Interviewer: The target is an invasion associated locus B family protein from Pseudohoeflea suaedae, possibly one domain of it, and the binder is a nanobody.

Target sequence: MRDRLTMSRLIAAAIVAITSALPTTLRAEDSNGASAITEVHGDWTVSCRQAKGRAKDATDSAAKTLCTMSQQQVTDKRQHVISMELRLLDGQLRGALVMPFGLALAAGTSLQIDKAESMGPLPFSTCLPAGCIVPVVVTSAQLAALRSGQQLSVNATALSKQPVLLSISLKGFAATYDRLTALAAE

Starting nanobody: QVQLVESGGGLVQAGDSLRLSCAASGLDVSTANMGWFRQAPGREREFVASIDSSGETFYGTDSVKGRFAISRDNAKNTMYLQMNSLKPEDTAVYYCAATEYPGRFLLFDYWGQGTQVTVSS

Here is the predicted structure of the unmutated complex.
Amino acid sequence: MRDRLTMSRLIAAAIVAITSALPTTLRAEDSNGASAITEVHGDWTVSCRQAKGRAKDATDSAAKTLCTMSQQQVTDKRQHVISMELRLLDGQLRGALVMPFGLALAAGTSLQIDKAESMGPLPFSTCLPAGCIVPVVVTSAQLAALRSGQQLSVNATALSKQPVLLSISLKGFAATYDRLTALAAE
Amino acid sequence: QVQLVESGGGLVQAGDSLRLSCAASGLDVSTANMGWFRQAPGREREFVASIDSSGETFYGTDSVKGRFAISRDNAKNTMYLQMNSLKPEDTAVYYCAATEYPGRFLLFDYWGQGTQVTVSS
């Protein structure tokens, strides 16, 4: 009787712990009938879809898998705060920060991985309905720091001239980046 | 080797219509996110409209909403911007942009060289 009660508690606790510790993989079909992949690793997500290259003739048509890694943060009221989207383009990790509205754009944005030296200021490019865009090109040294880091601090200036400090979690960044590269190589 | 080539710009009078075209090569418009931007002299480049791979459309300021319509023709591998009831403030160089990557925020990796639209009163 004690062993059955202990097993029942351990099974219930193990089930809860296992489900909280495992990465979540979701598959969905996009509007063109192609497979789509979504994988969550910590606070980061890799999303992929199949794209059909346009060749000069019919013999060169080929499907390819295109992937983006991202993190999005929202308030308790589900309002967008900050996002980062990154992809491999020409062998380099590139993308952008999507910053909230109400910032002094001329002041740019400064980045800091944990307590390393600050980078920037980086200029804003444009504003979209989702937010104001800061392009990012990740160097090999920055990538190594991001893979081993805990937090990316993002400093901007409000229109009120007050400093704005935002943060991006790096929990799961390395795992998501590894999946990004593995899926791109397929 | 992705190329985007805009056409259909020109000099028109206020109240006229124009349709801009963005012909793509090296990229399949049916699986891309695409958009239109414009830049007037002495101003920052501004978002006009976008269409994602699912066909969902987004528009910039209220000044263009209801007058402009973005669309694509997958068979011709071309995106369009229909511009109706043109005003002098619509005078700008219009750029098409594209990305093949998935994303919620329409980050664009490829840009055309632009086509001039001039609206005289």

Where does the nanobody sit?

Designer: Mostly against strands carrying the target's R49, L66, E85 and R87, with CDR3 making most of the contacts. Numbering is sequential along each chain, not an antibody scheme. Every structure and outcome here is predicted, and none is measured.

Interviewer: What does M34V/S53N do?

Designer: The modelled interaction gets stronger, and this mutant becomes the parent. In CDR2, S53 hydrogen-bonds to the target's R49, whereas the longer N53 packs against it and forms a backbone hydrogen bond with target N32. Position 34 in CDR1 has no steady contact either way. The binder's Y101 and Y110 also pick up target L89, though some backbone bonds elsewhere go. Neither mutation can be credited alone.

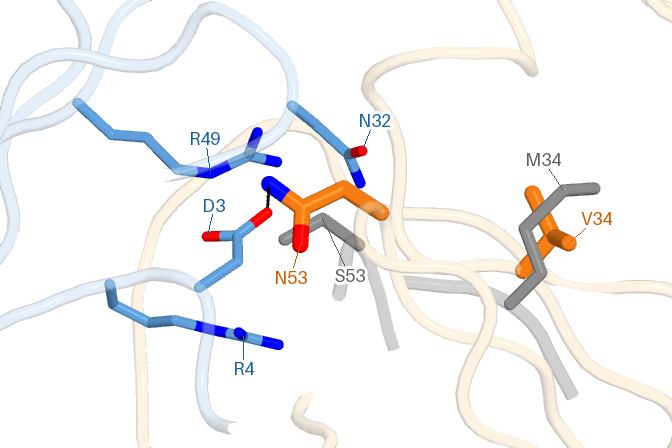
S53N and M34V with target N32 and R49, showing old side chains in gray, new ones in orange and target residues in blue. Dashes in these pictures mark polar contacts in a single prediction; only those that persist from model to model count as bonds in the text.

Interviewer: And F105Y, in CDR3?

Designer: Predicted binding is about the same, so the parent stays. The ring still lies against the target's S83, E85, V98 and A130. It loses H80 while its hydroxyl bonds to Q72 and S83, perhaps an even trade.

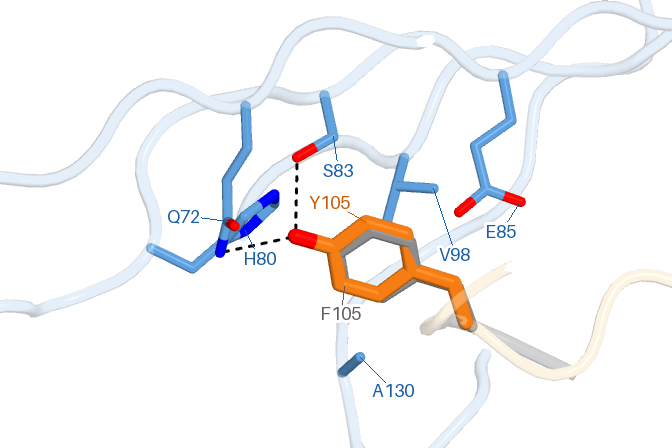
F105Y with target Q72, H80, S83, E85, V98 and A130.

Interviewer: How does L27S/E100S fare?

Designer: It weakens the modelled interaction. Position 27 in CDR1 only grazes the target with either residue. In CDR3, serine keeps E100's backbone bond to target R49 but loses the salt bridge to K64 and the packing on L66. That is the likelier cost, although the mutations aren't separated.

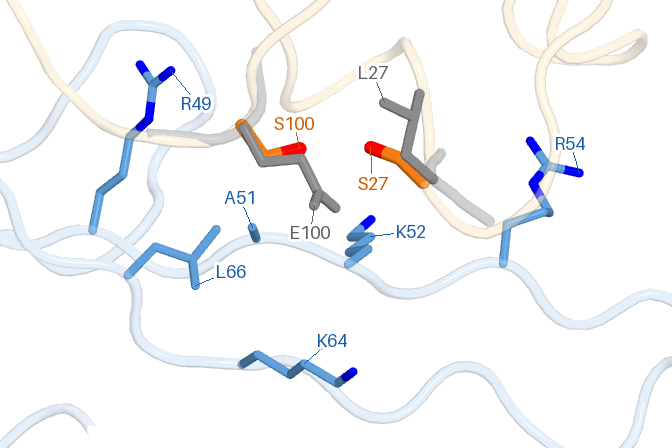
E100S and L27S with target R49, K52, R54, K64 and L66.

Interviewer: What about N53Q/Y101G/R104H?

Designer: The modelled interaction gets far weaker, with no reliable placement of the nanobody. In the parent, CDR3's Y101 rests on the target's L66, R87 and L89 and bonds to the L88 backbone, R104 bonds to Q72 and E85, and N53 reaches N32. Removing the tyrosine ring is a plausible cause, but any of these mutations could contribute.

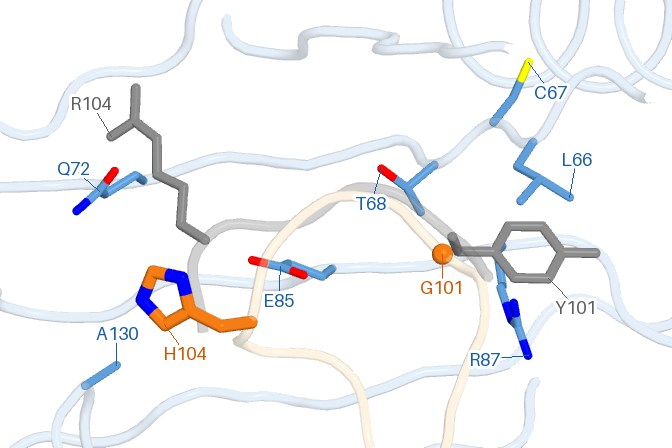
Y101G and R104H with target L66, Q72, E85 and R87.

Interviewer: And N53Y/F105H/Y110F?

Designer: Weaker, in the model. Y53 still packs on target R49 but lacks the bond to N32. H105 bonds to S83 yet gives up packing on H80 and A130, and F110 in CDR3 no longer holds L89. With losses at each position, I can't single one out.

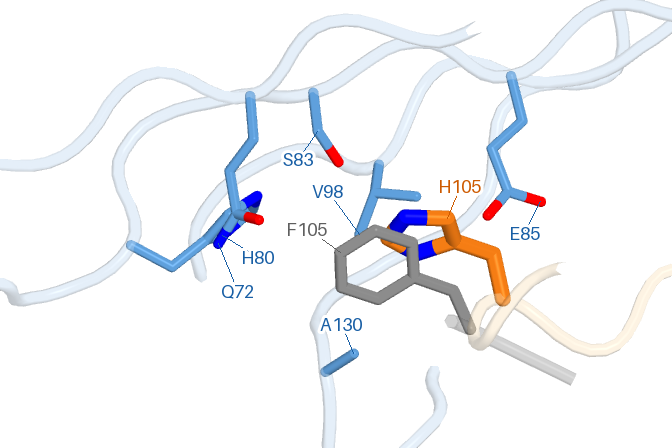
F105H with target H80, S83, E85, V98 and A130.

Interviewer: What happens with D28Y, in CDR1?

Designer: The modelled interaction weakens. Tyrosine spreads along the target's loop from K52 to A55 and bonds to its backbone, but aspartate's salt bridge to K52 goes, as does the packing of the binder's Y101 on L89. An acid may suit this basic loop better than a broad ring.

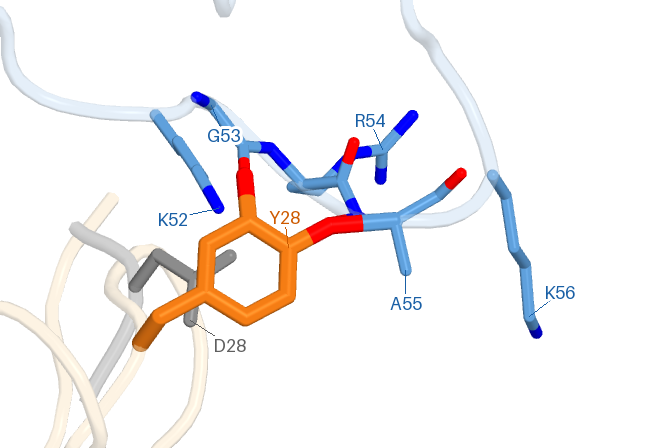
D28Y with target K52, G53, R54 and A55.

Interviewer: And T31E, in the same loop?

Designer: The modelled interaction holds about level, and the parent is kept. Glutamate gains a salt bridge to target R49 but drops threonine's bond to the K52 backbone. The binder's P102 also loses packing on R49 and C67, which may cancel the gain.

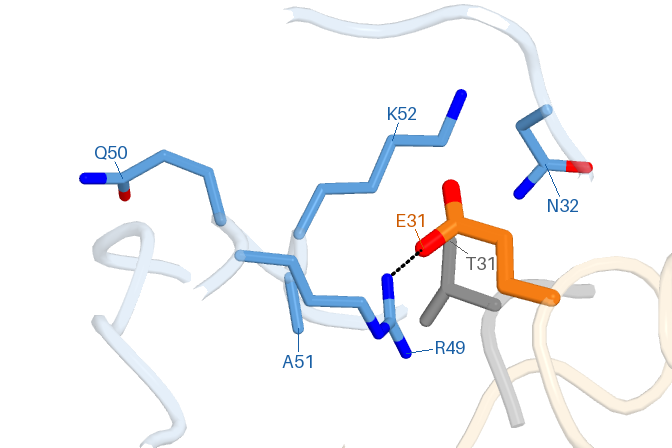
T31E with target R49 and K52.

Interviewer: What comes of T99Q/F105H/L107Q, all in CDR3?

Designer: A far weaker modelled interaction, and no dependable pose. The parent's T99 just brushes target R49 and R87, while L107 nestles against E85, A96 and I133. A polar amide may be unwelcome on that largely nonpolar patch. F105H has appeared in a mutant that kept its pose, so it probably isn't the whole explanation.

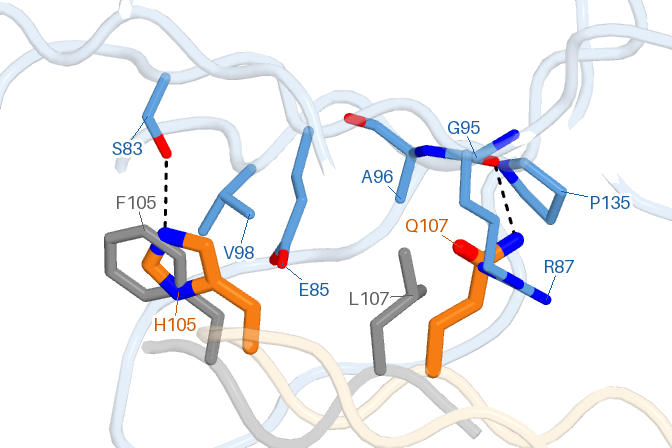
L107Q and F105H with target S83, E85, A96 and V98.

Interviewer: And L107W?

Designer: Here the modelled interaction gets much weaker. Tryptophan leaves leucine's place against the target's E85, A96 and I133 and lies on R87 and G95, while the binder's framework F37 loses L128. The ring seems too bulky for the spot.

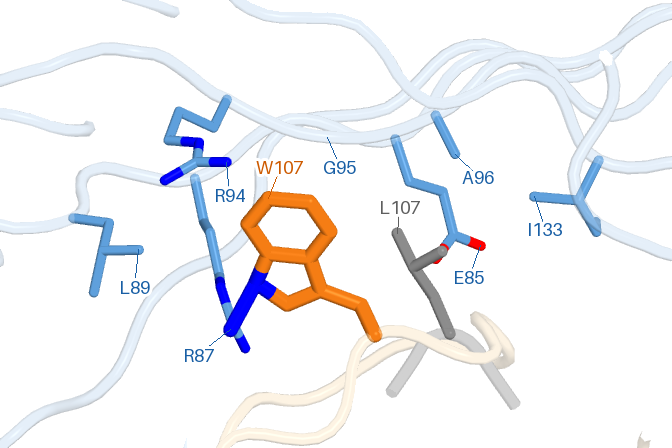
L107W with target E85, R87, G95, A96 and I133.

Interviewer: How about F58S/R104P/F105N?

Designer: This strengthens the modelled interaction and gives a new parent. P104 replaces arginine's hydrogen bonds with packing on the target's S70, Q72 and E85, and may stiffen CDR3. N105 gives up the ring's contact with H80 and S83 but hydrogen-bonds to E85 and still touches V98 and A130. Position 58 in CDR2 goes from no steady contact to brushing P129. The gain belongs to the set.

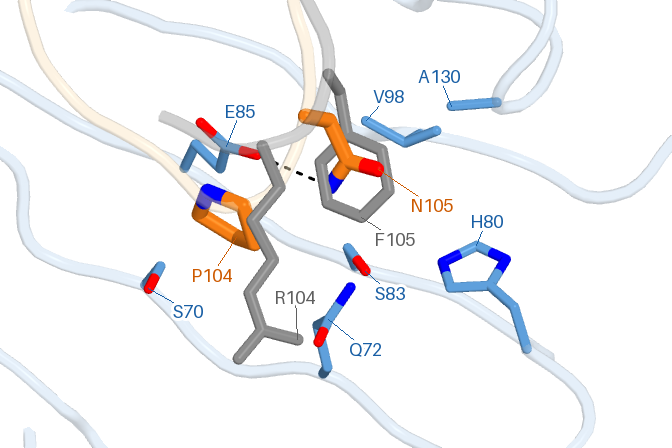
F105N and R104P with target S70, Q72, E85, V98 and A130.

Interviewer: What does D28T/T99I/L107F give?

Designer: The modelled interaction becomes far weaker, and the complex can't be placed with confidence. The mutations remove the acid beside target R54, enlarge position 99 near R87, and put a ring where leucine meets A96 and I133. Crowding at 107 would agree with the tryptophan result, but it isn't isolated here.

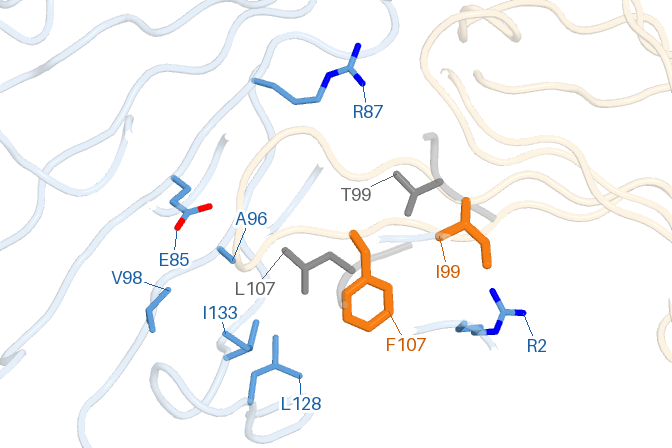
L107F and T99I with target E85, R87, A96 and I133.

Interviewer: And T99S?

Designer: The modelled interaction gets stronger, so this is now the parent. Both residues merely skim target R87, and the contacts don't explain the gain. Losing a methyl group might ease the fit at the base of CDR3.

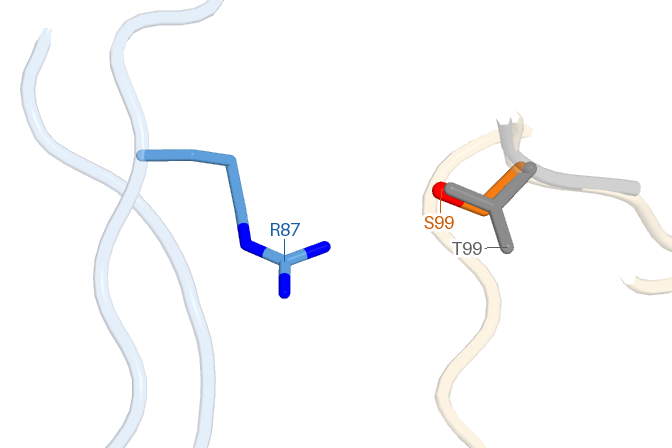
T99S with target R87.

Interviewer: What about P104L?

Designer: That makes the modelled interaction weaker. Leucine still packs on the target's S70 and Q72, but trades packing on E85 for a backbone bond to it. Proline's compact shape or its restraint on the loop may be worth more.

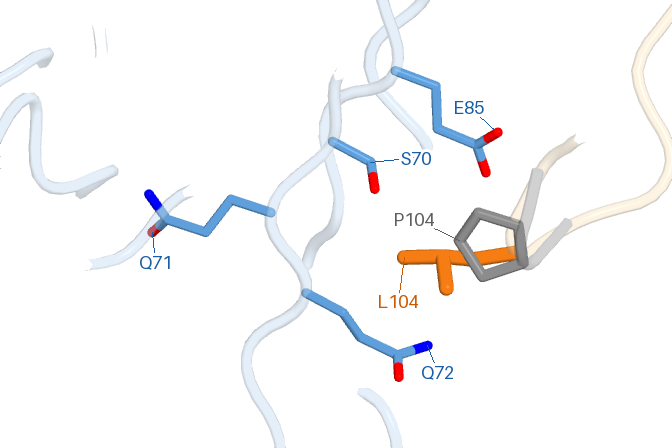
P104L with target S70, Q72 and E85.

Interviewer: And P102G, also in CDR3?

Designer: The modelled interaction weakens sharply. Proline sits against the target's C48, R49, L66 and C67, with backbone bonds to T68 and R87, whereas glycine hardly reaches the surface. The binder's neighbouring E100 and P104 lose packing too, suggesting that this proline organizes the loop.

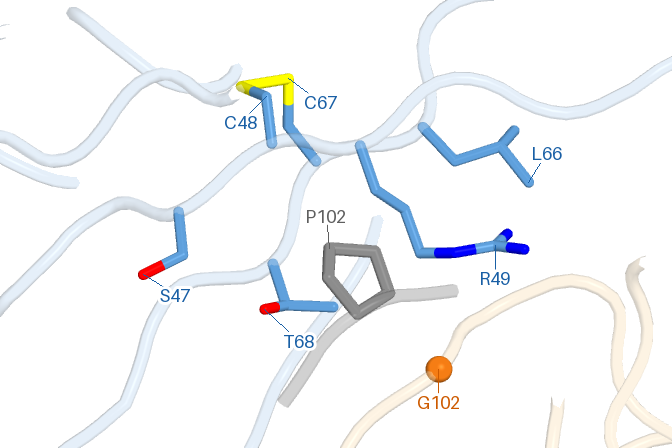
P102G with target C48, R49, L66, C67 and T68.

Interviewer: What does P102I do?

Designer: It also leaves the modelled interaction far weaker. Isoleucine packs on the target's S47, C48 and R49 and keeps the T68 bond, but loses L66, C67 and the bond to R87. Nonpolar bulk apparently can't replace proline's shape.

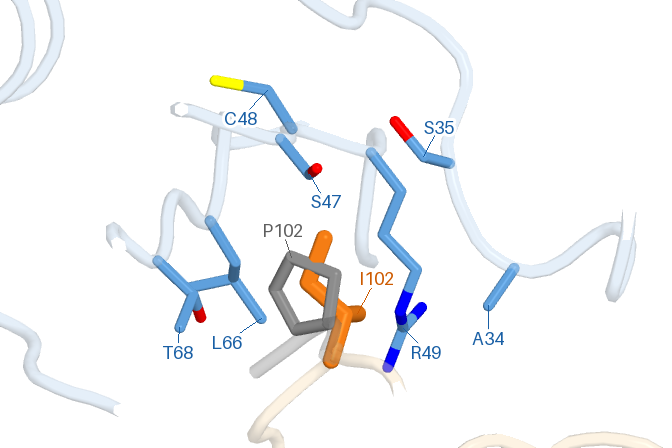
P102I with target S47, C48, R49, L66 and T68.

Interviewer: Which design is best overall?

Designer: The one carrying M34V/S53N/F58S/T99S/R104P/F105N. Its modelled interaction is far stronger than the starting nanobody's, and its interface is confidently predicted.

Final sequence: QVQLVESGGGLVQAGDSLRLSCAASGLDVSTANVGWFRQAPGREREFVASIDNSGETSYGTDSVKGRFAISRDNAKNTMYLQMNSLKPEDTAVYYCAASEYPGPNLLFDYWGQGTQVTVSS

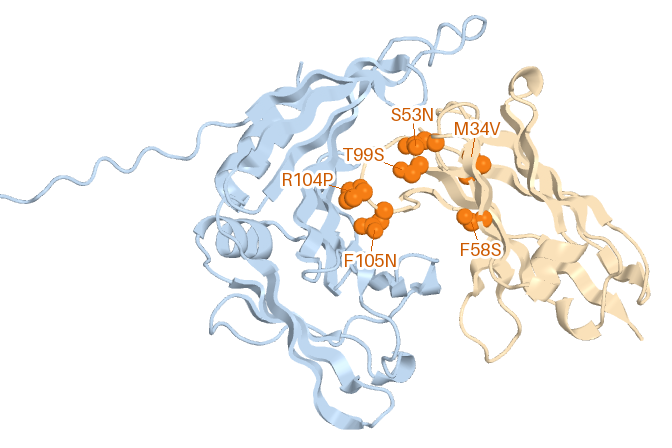
The final complex, with the target pale blue, the binder pale orange and side chains that differ from the start as orange spheres.

Interviewer: So what does this target want from a binder?

Designer: The predictions favor a closely fitting CDR3. The clearest preferences are proline at 102 against target C48 and L66, proline at 104 by S70 and Q72, leucine at 107 on A96 and I133, and a small serine at 99. With less direct evidence, they favor E100 and Y101 over target L66, N105 bonding to E85, N53 reaching N32, and an acidic D28 by the basic loop. The binder's D109 pairs with target R87 and its framework F37 and F47 cover L128, though those positions are untested.

They disfavor replacing either proline, putting bulky rings at 107, and stripping side chains from 100 or 101. An added hydrogen bond or salt bridge brings no predicted gain in F105Y or T31E, where other contacts are lost along the way.